The surface covered by the binder was a helix with its neighbouring loops and a strand, where hydrophobic side chains lay beside several acidic ones. It belonged to a surface-adhesin protein E-like domain-containing protein from Silvimonas, and the binder was a nanobody (VHH).

Target sequence: MLPLLLATTLFSLDGTNQIDMDSVKRMGNVVTVRMATSGLKLDKDPRIANALSDLELDCTAHKARIVDSFYFDQGYKLVNKTPPHDSKLTPYTDDSVFALVEAKLCDVPALLPAPAPASTK

Starting nanobody: QVQLVESGGGLVQAGGSLRLSCAASGAIFILYAMTWFRQAPGKEREFVAAVSGYGDITTYLPSVKGRFTISRDNAKNTVYLQMSSLKPEDTAVYYCGGIRGRRSTNPEDIDYWGQGTQVTVSS

Predicted starting complex, target first:
């Protein structure tokens, strides 16, 4: 079955990475999101062209992890997956995709101490 | 080292328009929320407008909303303030500021400042 990952609102972080805006979940300063990566060329498995990864990011601590990944061929047929990892949140550098996720998802109105503009629901 | 350089200030008649620019170097620009502040003589630095790193979220001082537009061109590492319907009370030195992460209206949250550009609106 072709994945449900394409039936949602995607936001492009860069030329190869998109996040599923409908998958975003927030608990305090921690955000989780599903990211789609395209254009993969892996020597170990040349069938892999696309990935879907679940990310966890702490917007305050500036730490993140990949929770799991699913790997697909050009036709979006699942060809491999990693099991959920027993990993901890770790710092990331400004050149990582996590910094782009931070730039998109950690600047939210609830965290902005700004003058309250008139709002229309 | 991060540098911010403002330009585009000058003297303009009331009701006129002006576009300020702030060019950034020494940083990965999209990671910074960009902000304009202004300071009139004898007053504290006042928030004017802010834009998120991707440019999709903006915040304005209520008195400039509808007259000023903040925008950014991430390919040129530049943030702009388009000012229209200018009034004498808009006279100030305008400062560009950058924050790693999210927007803020508090000048103490700004990581980097430009040197400022003078805007003078005559009646």
């Amino acid at each position: 079955m072709l994945p449900l990952l394409l039936a949602t609102t995607l936001f492009s972080l860069d030329g190869t990475n998109q996040i599923d805006m409908d998958s975003v979940k927030r608990m305090g300063n921690v955000v989780t999101v599903r990211m789609a990566t395209s254009g993969l060329k892996l020597d170990k498995d040349p069938r892999i062209a696309n990935a879907l990864s679940d990310l966890e990011l702490d917007c305050t601590a500036h730490k993140a992890r990949i929770v799991d990944s699913f790997y697909f061929d050009q036709g979006y047929k699942l060809v491999n997956k990693t099991p959920p990892h027993d990993s901890k949140l770790t710092p990331y550098t400004d050149d990582s995709v996590f910094a782009l996720v931070e730039a998109k998802l950690c600047d939210v109105p609830a965290l902005l101490p700004a003058p309250a503009p008139a709002s229309t629901k | 080292q991060v540098q911010l350089v403002e330009s585009g200030g000058g003297l303009v008649q009331a009701g006129g328009s002006l576009r300020l620019s702030c060019a950034a170097s020494g940083a990965i620009f999209i990671l910074y929320a960009m902000t304009w502040f202004r300071q009139a003589p004898g007053k504290e630095r006042e928030f004017v407008a802010a834009v998120s790193g991707y440019g999709d979220i903006t915040t304005y001082l209520p008195s400039v909303k509808g007259r000023f537009t903040i925008s950014r061109d991430n390919a040129k590492n530049t943030v702009y303030l388009q000012m229209s319907s200018l009034k004498p009370e808009d006279t100030a030195v305008y400062y560009c500021g950058g924050i790693r992460g999210r927007r803020s209206t508090n000048p103490e949250d700004i990581d980097y400042w430009g040197q400022g550009t003078q805007v003078t609106v005559s009646s």

Residues are numbered sequentially along each chain, not by an antibody scheme. Every structure and every change in binding described here came from a computational model, and none was measured. Each candidate was made from the best design so far, called the template, and compared with it.

The first candidate combined I28T in CDR1 with Y54W in CDR2. Binder Ile28 had rested against target Asp94, while binder Tyr54 had lain on the target's Phe11, Leu13, Ala103 and Lys104, hydrogen bonding to the Leu13 backbone. Relative to the template, the pair strengthened the predicted association, and both were carried forward. Thr28 stayed against target Asp94. Trp54 covered the same patch but also reached target Leu100, whose backbone became its hydrogen-bond partner, and binder Ile30 settled on that leucine too. The larger ring probably filled this hydrophobic patch better, although the substitutions shared the credit.

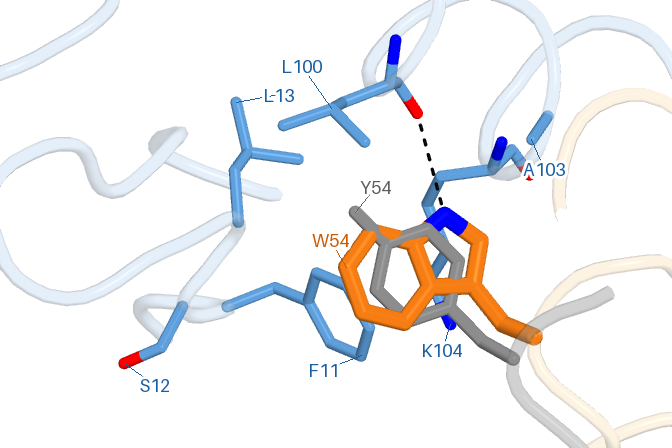
Y54W beside target Phe11, Leu13, Leu100, Ala103 and Lys104, with the old side chain gray, the new one orange and target residues blue. Each close-up shows one of several predicted models, with close polar atoms joined by dashes; a bond that most other predictions lack is treated as absent in the text.

T28I then restored isoleucine where the binder's threonine touched target Asp94. Following this reversal, the modelled complex was far less stable, and the template stood. No reliable binding pose emerged. Threonine evidently mattered once Trp54 was present, perhaps because a small polar side chain suits a neighbouring carboxylate.

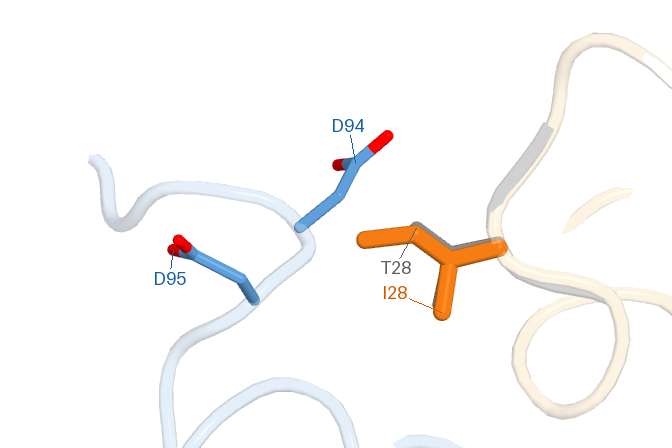
T28I laid onto the template's pose, near target Asp94 and Asp95.

I30E replaced the CDR1 isoleucine lying on target Leu100. Compared with the template, it was predicted to reduce affinity sharply and was discarded. The model could not place the nanobody with confidence. A charge is costly to bury against leucine, which may explain the loss.

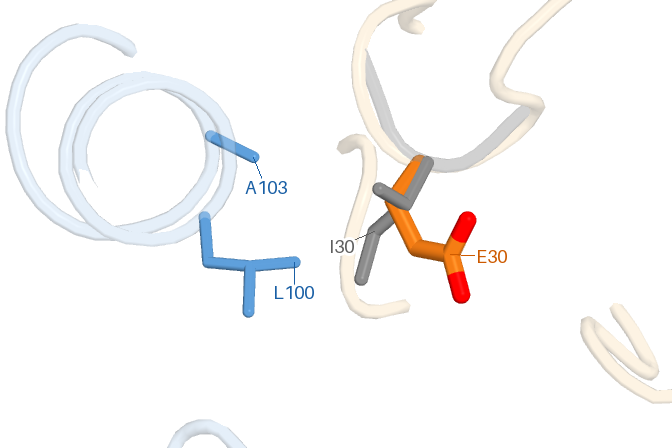
I30E laid onto the template's pose, near target Leu100 and Ala103.

R103K changed a CDR3 arginine that had lain against target Asp107, forming a salt bridge and a backbone hydrogen bond. The substitution left the predicted association about where the template had it and was not kept. In a shifted pose, Lys103 merely grazed target Ala110, while binder Thr28 gained a hydrogen bond to target Asp94 and binder Arg102 moved from target Asp107 to Cys59. These new contacts may have offset the lost ones.

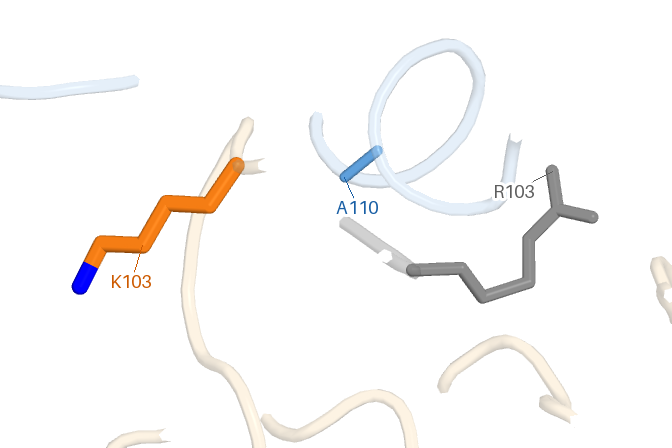
R103K near target Ala110, with the old binder laid onto the new pose.

The next candidate paired D56S in CDR2 with G101N in CDR3. Binder Asp56 had formed a salt bridge with target Lys104, and binder Gly101 had only brushed target Glu102, Cys106 and Asp107. Following these substitutions, the complex was predicted to be much less stable, and neither was retained. Its geometry was uncertain, so the lost salt bridge and the added bulk both remained possible causes.

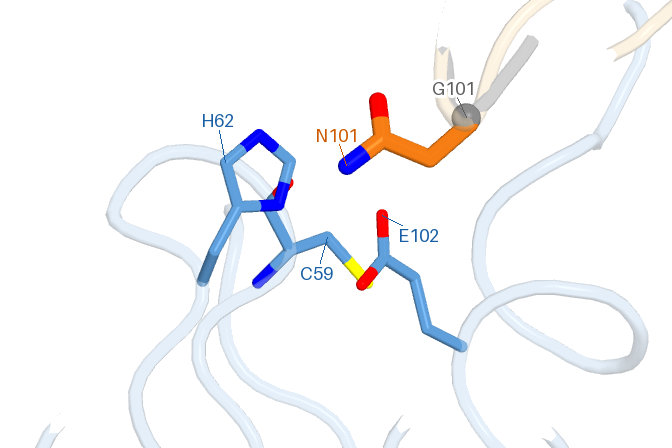
G101N laid onto the template's pose, near target Cys59, His62 and Glu102.

I57N and R100Q came together. Binder Ile57 in CDR2 had skimmed target Asp107, while binder Arg100 in CDR3 had leaned on target His62 and made salt bridges to Asp94 and Glu102. Against the template, the pair was predicted to reduce affinity and was dropped. Asn57 hydrogen bonded to the target's Asp107 backbone and Gln100 to its Asp94, but binder Thr28 and Ile30 lost their contacts. Neutral hydrogen bonds were probably a poor exchange for a positive charge between acidic residues.

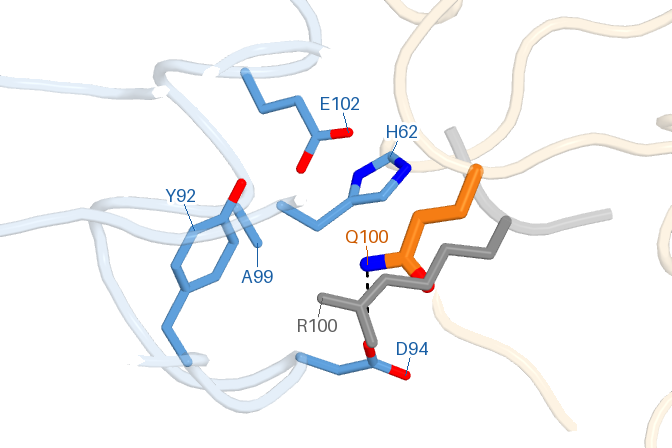
R100Q among target His62, Asp94 and Glu102.

S52G and W54F altered CDR2, where the serine had touched target Asp107 and the tryptophan had covered the hydrophobic patch. Relative to the template, they weakened the modelled association and were set aside. The pose moved, and Gly52 scarcely met target Asp107. Phe54 lost both the packing and the hydrogen bond with target Leu100, a plausible cost of a smaller ring without the indole NH.

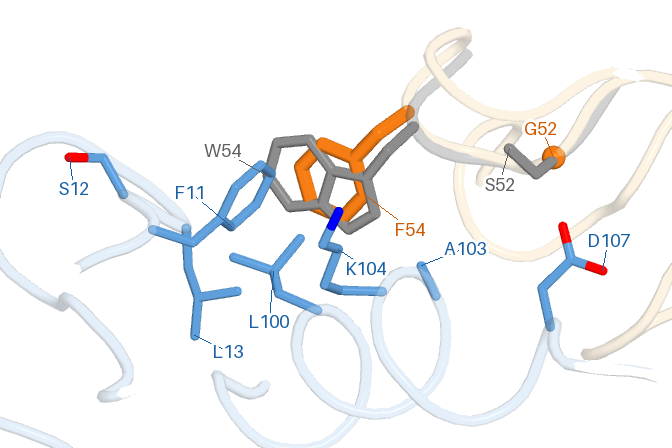
W54F and S52G with target Phe11, Leu13, Leu100, Lys104 and Asp107.

S52R put arginine in place of the same binder serine beside target Asp107. The predicted complex was then far less stable, so serine stayed. No dependable pose was found. The charges looked complementary, but there may have been no room for so long a side chain.

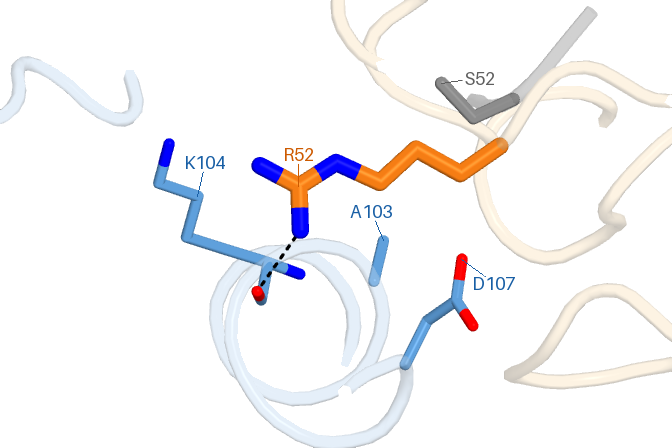
S52R near target Ala103, Lys104 and Asp107.

G101D and N106K both fell in CDR3, where the glycine had lightly touched target Glu102, Cys106 and Asp107 and the asparagine had no lasting contact. Compared with the template, they were predicted to enhance affinity, and this candidate became the template. In an adjusted pose, Asp101 hydrogen bonded to target His62 and pressed against Cys106 and Glu102, despite the latter's like charge. Binder Lys106 stayed clear of the target. The new contacts at position 101 offered the more direct explanation, though the lysine could have helped indirectly on an acidic surface.

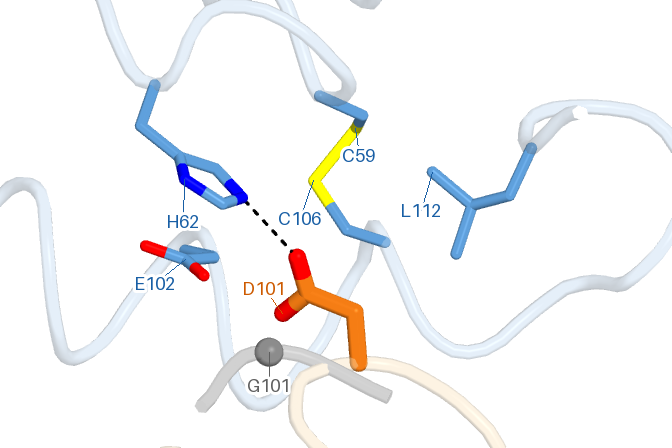
G101D among target His62, Glu102 and Cys106.

L31F in CDR1 was tried with S52Q. Binder Leu31 had nestled against target Asp94, Ala99 and Glu102, while binder Ser52 now only grazed target Asp107. Relative to the template, the pair greatly weakened the predicted association and was rejected. The model settled on no convincing arrangement. Both side chains had grown, and either could have crowded the interface.

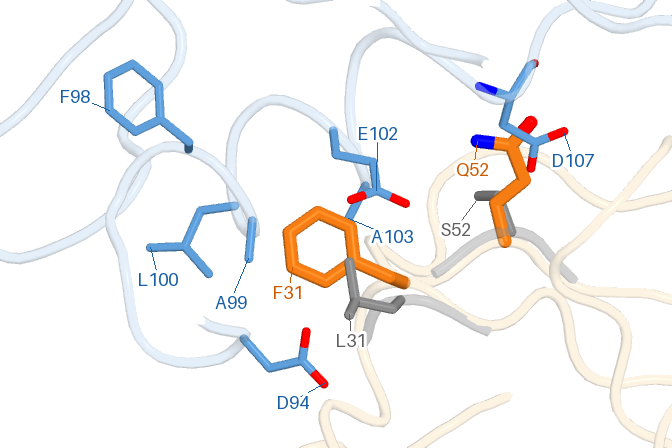
L31F and S52Q laid onto the template's pose, near target Asp94, Ala99, Glu102 and Asp107.

W54Y and D101L replaced the binder's tryptophan on the hydrophobic patch and its aspartate bonded to target His62. With both in place, the modelled complex was much less stable, and the template was unchanged. Tyr54 let go of target Leu100 and returned its hydrogen bond to the Leu13 backbone, while Leu101 made no persistent contact. Either retreat might have caused the decline.

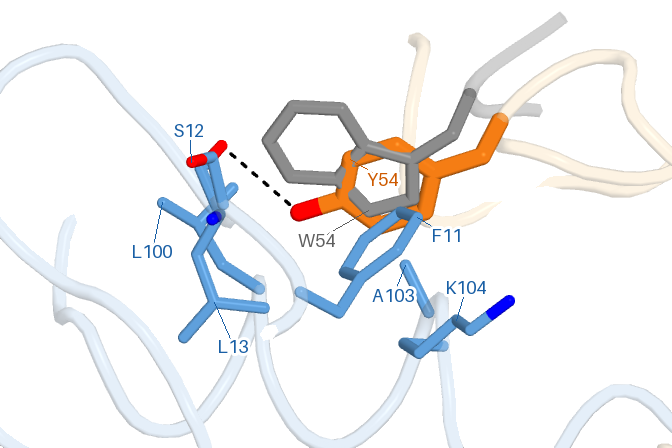
W54Y with target Phe11, Leu13, Leu100, Ala103 and Lys104.

D101Y alone replaced that aspartate, which had sat among target His62, Glu102 and Cys106. It was predicted to reduce affinity greatly compared with the template and went no further. Tyr101 lay against target His62, Ala99, Glu102 and Ala103, but the hydrogen bond vanished, the pose shifted, and binder Ile30, Leu31 and Arg100 each gave up a contact. The ring seemed to gain its place at its neighbours' expense.

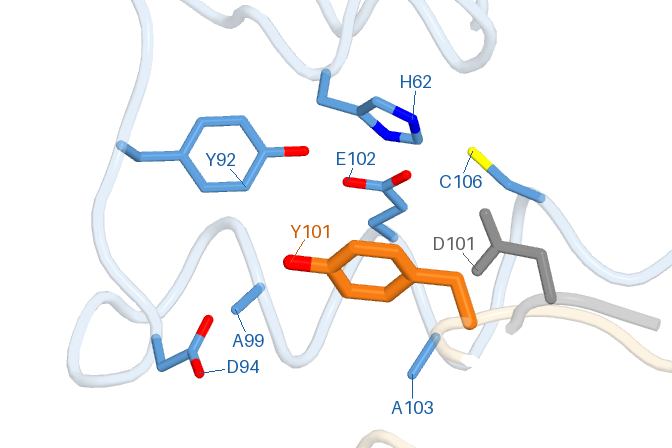
D101Y among target His62, Ala99, Glu102 and Ala103.

D101S changed the same binder aspartate, with its bond to target His62 and its charge close to Glu102. Relative to the template, it strengthened the predicted association and was adopted. Ser101 hydrogen bonded to target Glu102, and its backbone bonded to that of target Asp107, against which binder Arg102 also came to rest. A small hydroxyl had probably turned a repulsive neighbour into a partner.

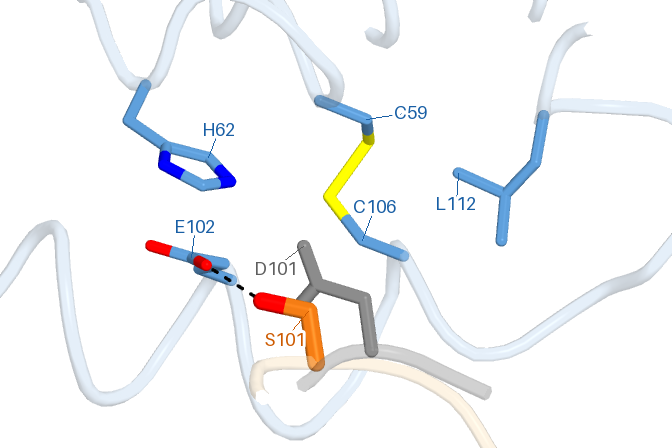
D101S among target His62, Glu102 and Cys106.

I30P and R103K replaced the binder's isoleucine on target Leu100 and its arginine paired with target Asp107. Following these substitutions, the complex was predicted to be far less stable, and both were abandoned. No trustworthy pose remained. Since R103K had been tolerated in an earlier template, suspicion fell on proline, which could have distorted CDR1.

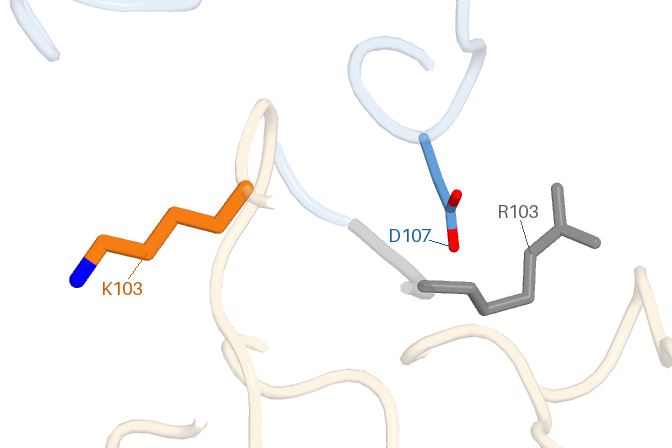
R103K laid onto the template's pose, beside target Asp107.

L31R exchanged the binder leucine that touched target Asp94, Ala99 and Glu102. Compared with the template, it was predicted to lower affinity substantially, so leucine remained. Arg31 formed a salt bridge with target Asp94 and still touched Ala99, but it left Glu102 and the pose changed. The ion pair apparently could not make up for the leucine's compact fit.

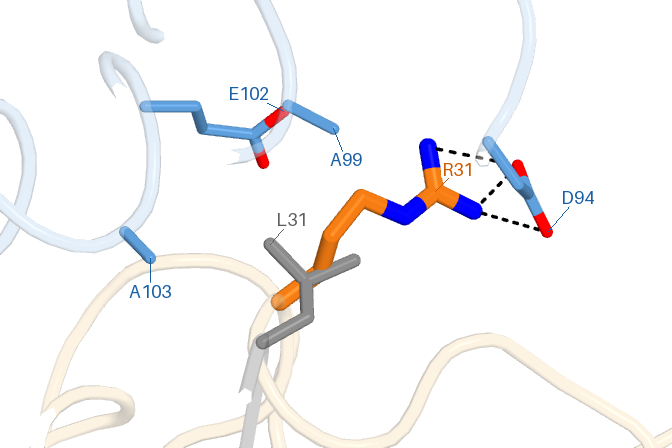
L31R near target Asp94, Ala99 and Glu102.

S52G and K106A trimmed a binder serine that skimmed target Asp107 and a binder lysine with no regular partner. The predicted association was essentially unaltered relative to the template, which was retained. Gly52 still brushed target Asp107 and Ala106 had no steady contact, although binder Arg102 slipped off that aspartate. Neither original side chain seemed to contribute much, which also pointed to W54F as the likelier cause of the earlier loss with S52G.

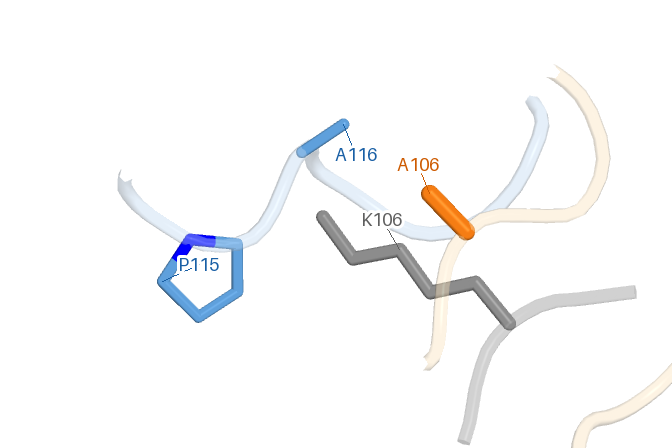
K106A near target Pro115 and Ala116.

I57V and T58A shortened adjacent CDR2 residues, of which the isoleucine had just reached target Asp107 and the threonine had made no stable contact. Following these substitutions, the modelled complex was more stable, and they entered the template. The pose shifted, yet neither new residue engaged the target consistently, so the contacts did not explain the gain.

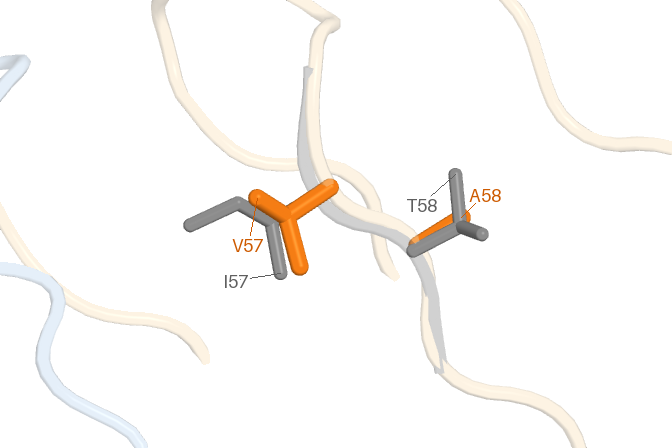
I57V and T58A, with the old binder laid onto the new pose and no target residue close enough to draw.

L31Y and W54Y replaced the binder's leucine beside target Asp94, Ala99 and Glu102 and its tryptophan bonded to the target's Leu100 backbone. Compared with the template, they were predicted to reduce affinity steeply and were not kept. Tyr31 preserved the leucine's contacts and hydrogen bonded to target Asp94, as did binder Thr28. Tyr54 still covered the patch but bonded to the target's Leu13 backbone instead. That switch or the bulk at position 31 may have hurt, though the contacts hardly explained so large a loss.

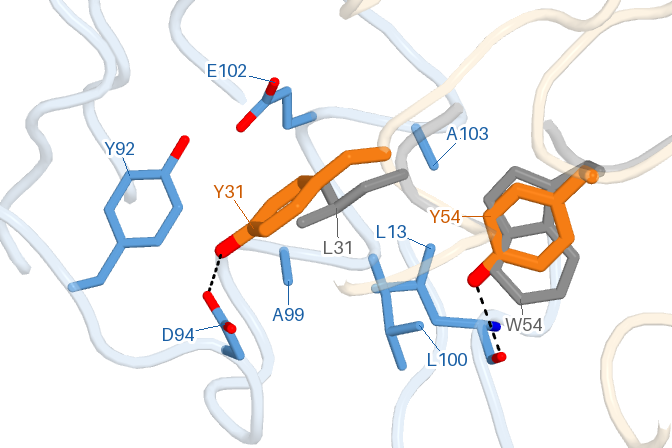
W54Y and L31Y with target Leu13, Asp94, Ala99, Leu100 and Glu102.

The best design overall carried I28T, Y54W, I57V, T58A, G101S and N106K. It had a confidently modelled interface and was predicted to bind far better than the starting nanobody.

Final sequence: QVQLVESGGGLVQAGGSLRLSCAASGATFILYAMTWFRQAPGKEREFVAAVSGWGDVATYLPSVKGRFTISRDNAKNTVYLQMSSLKPEDTAVYYCGGIRSRRSTKPEDIDYWGQGTQVTVSS

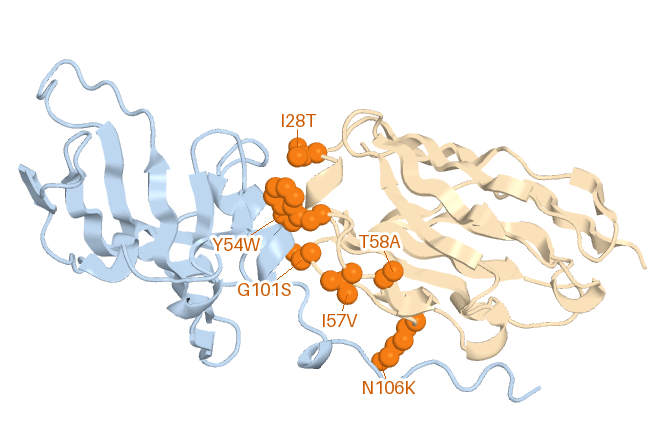
The whole final complex, with the target pale blue, the binder pale orange and the side chains that differ from the start as orange spheres.

On the target's hydrophobic patch of Phe11, Leu13, Leu100 and Ala103, the predictions favored a binder with tryptophan at 54, bonded to the Leu100 backbone, and isoleucine at 30. Smaller rings at 54 fared worse, though always alongside another substitution. Near target Asp94 and Ala99, they favored threonine at binder position 28 and leucine at 31.

Around the acidic residues, they favored binder Arg100 paired with target Glu102 and a small hydrogen-bond donor, serine, at 101. Binder Arg102 and Arg103 met target Asp107, although lysine was once tolerated at 103. Binder Asp56 supplied the opposite charge to target Lys104 but was never tested alone.

The predictions argued against a charge or proline at binder position 30, isoleucine at 28, and larger side chains at 31, 52 and 101. Even beside an acidic target residue, an added arginine was predicted to do worse than the compact side chain it replaced.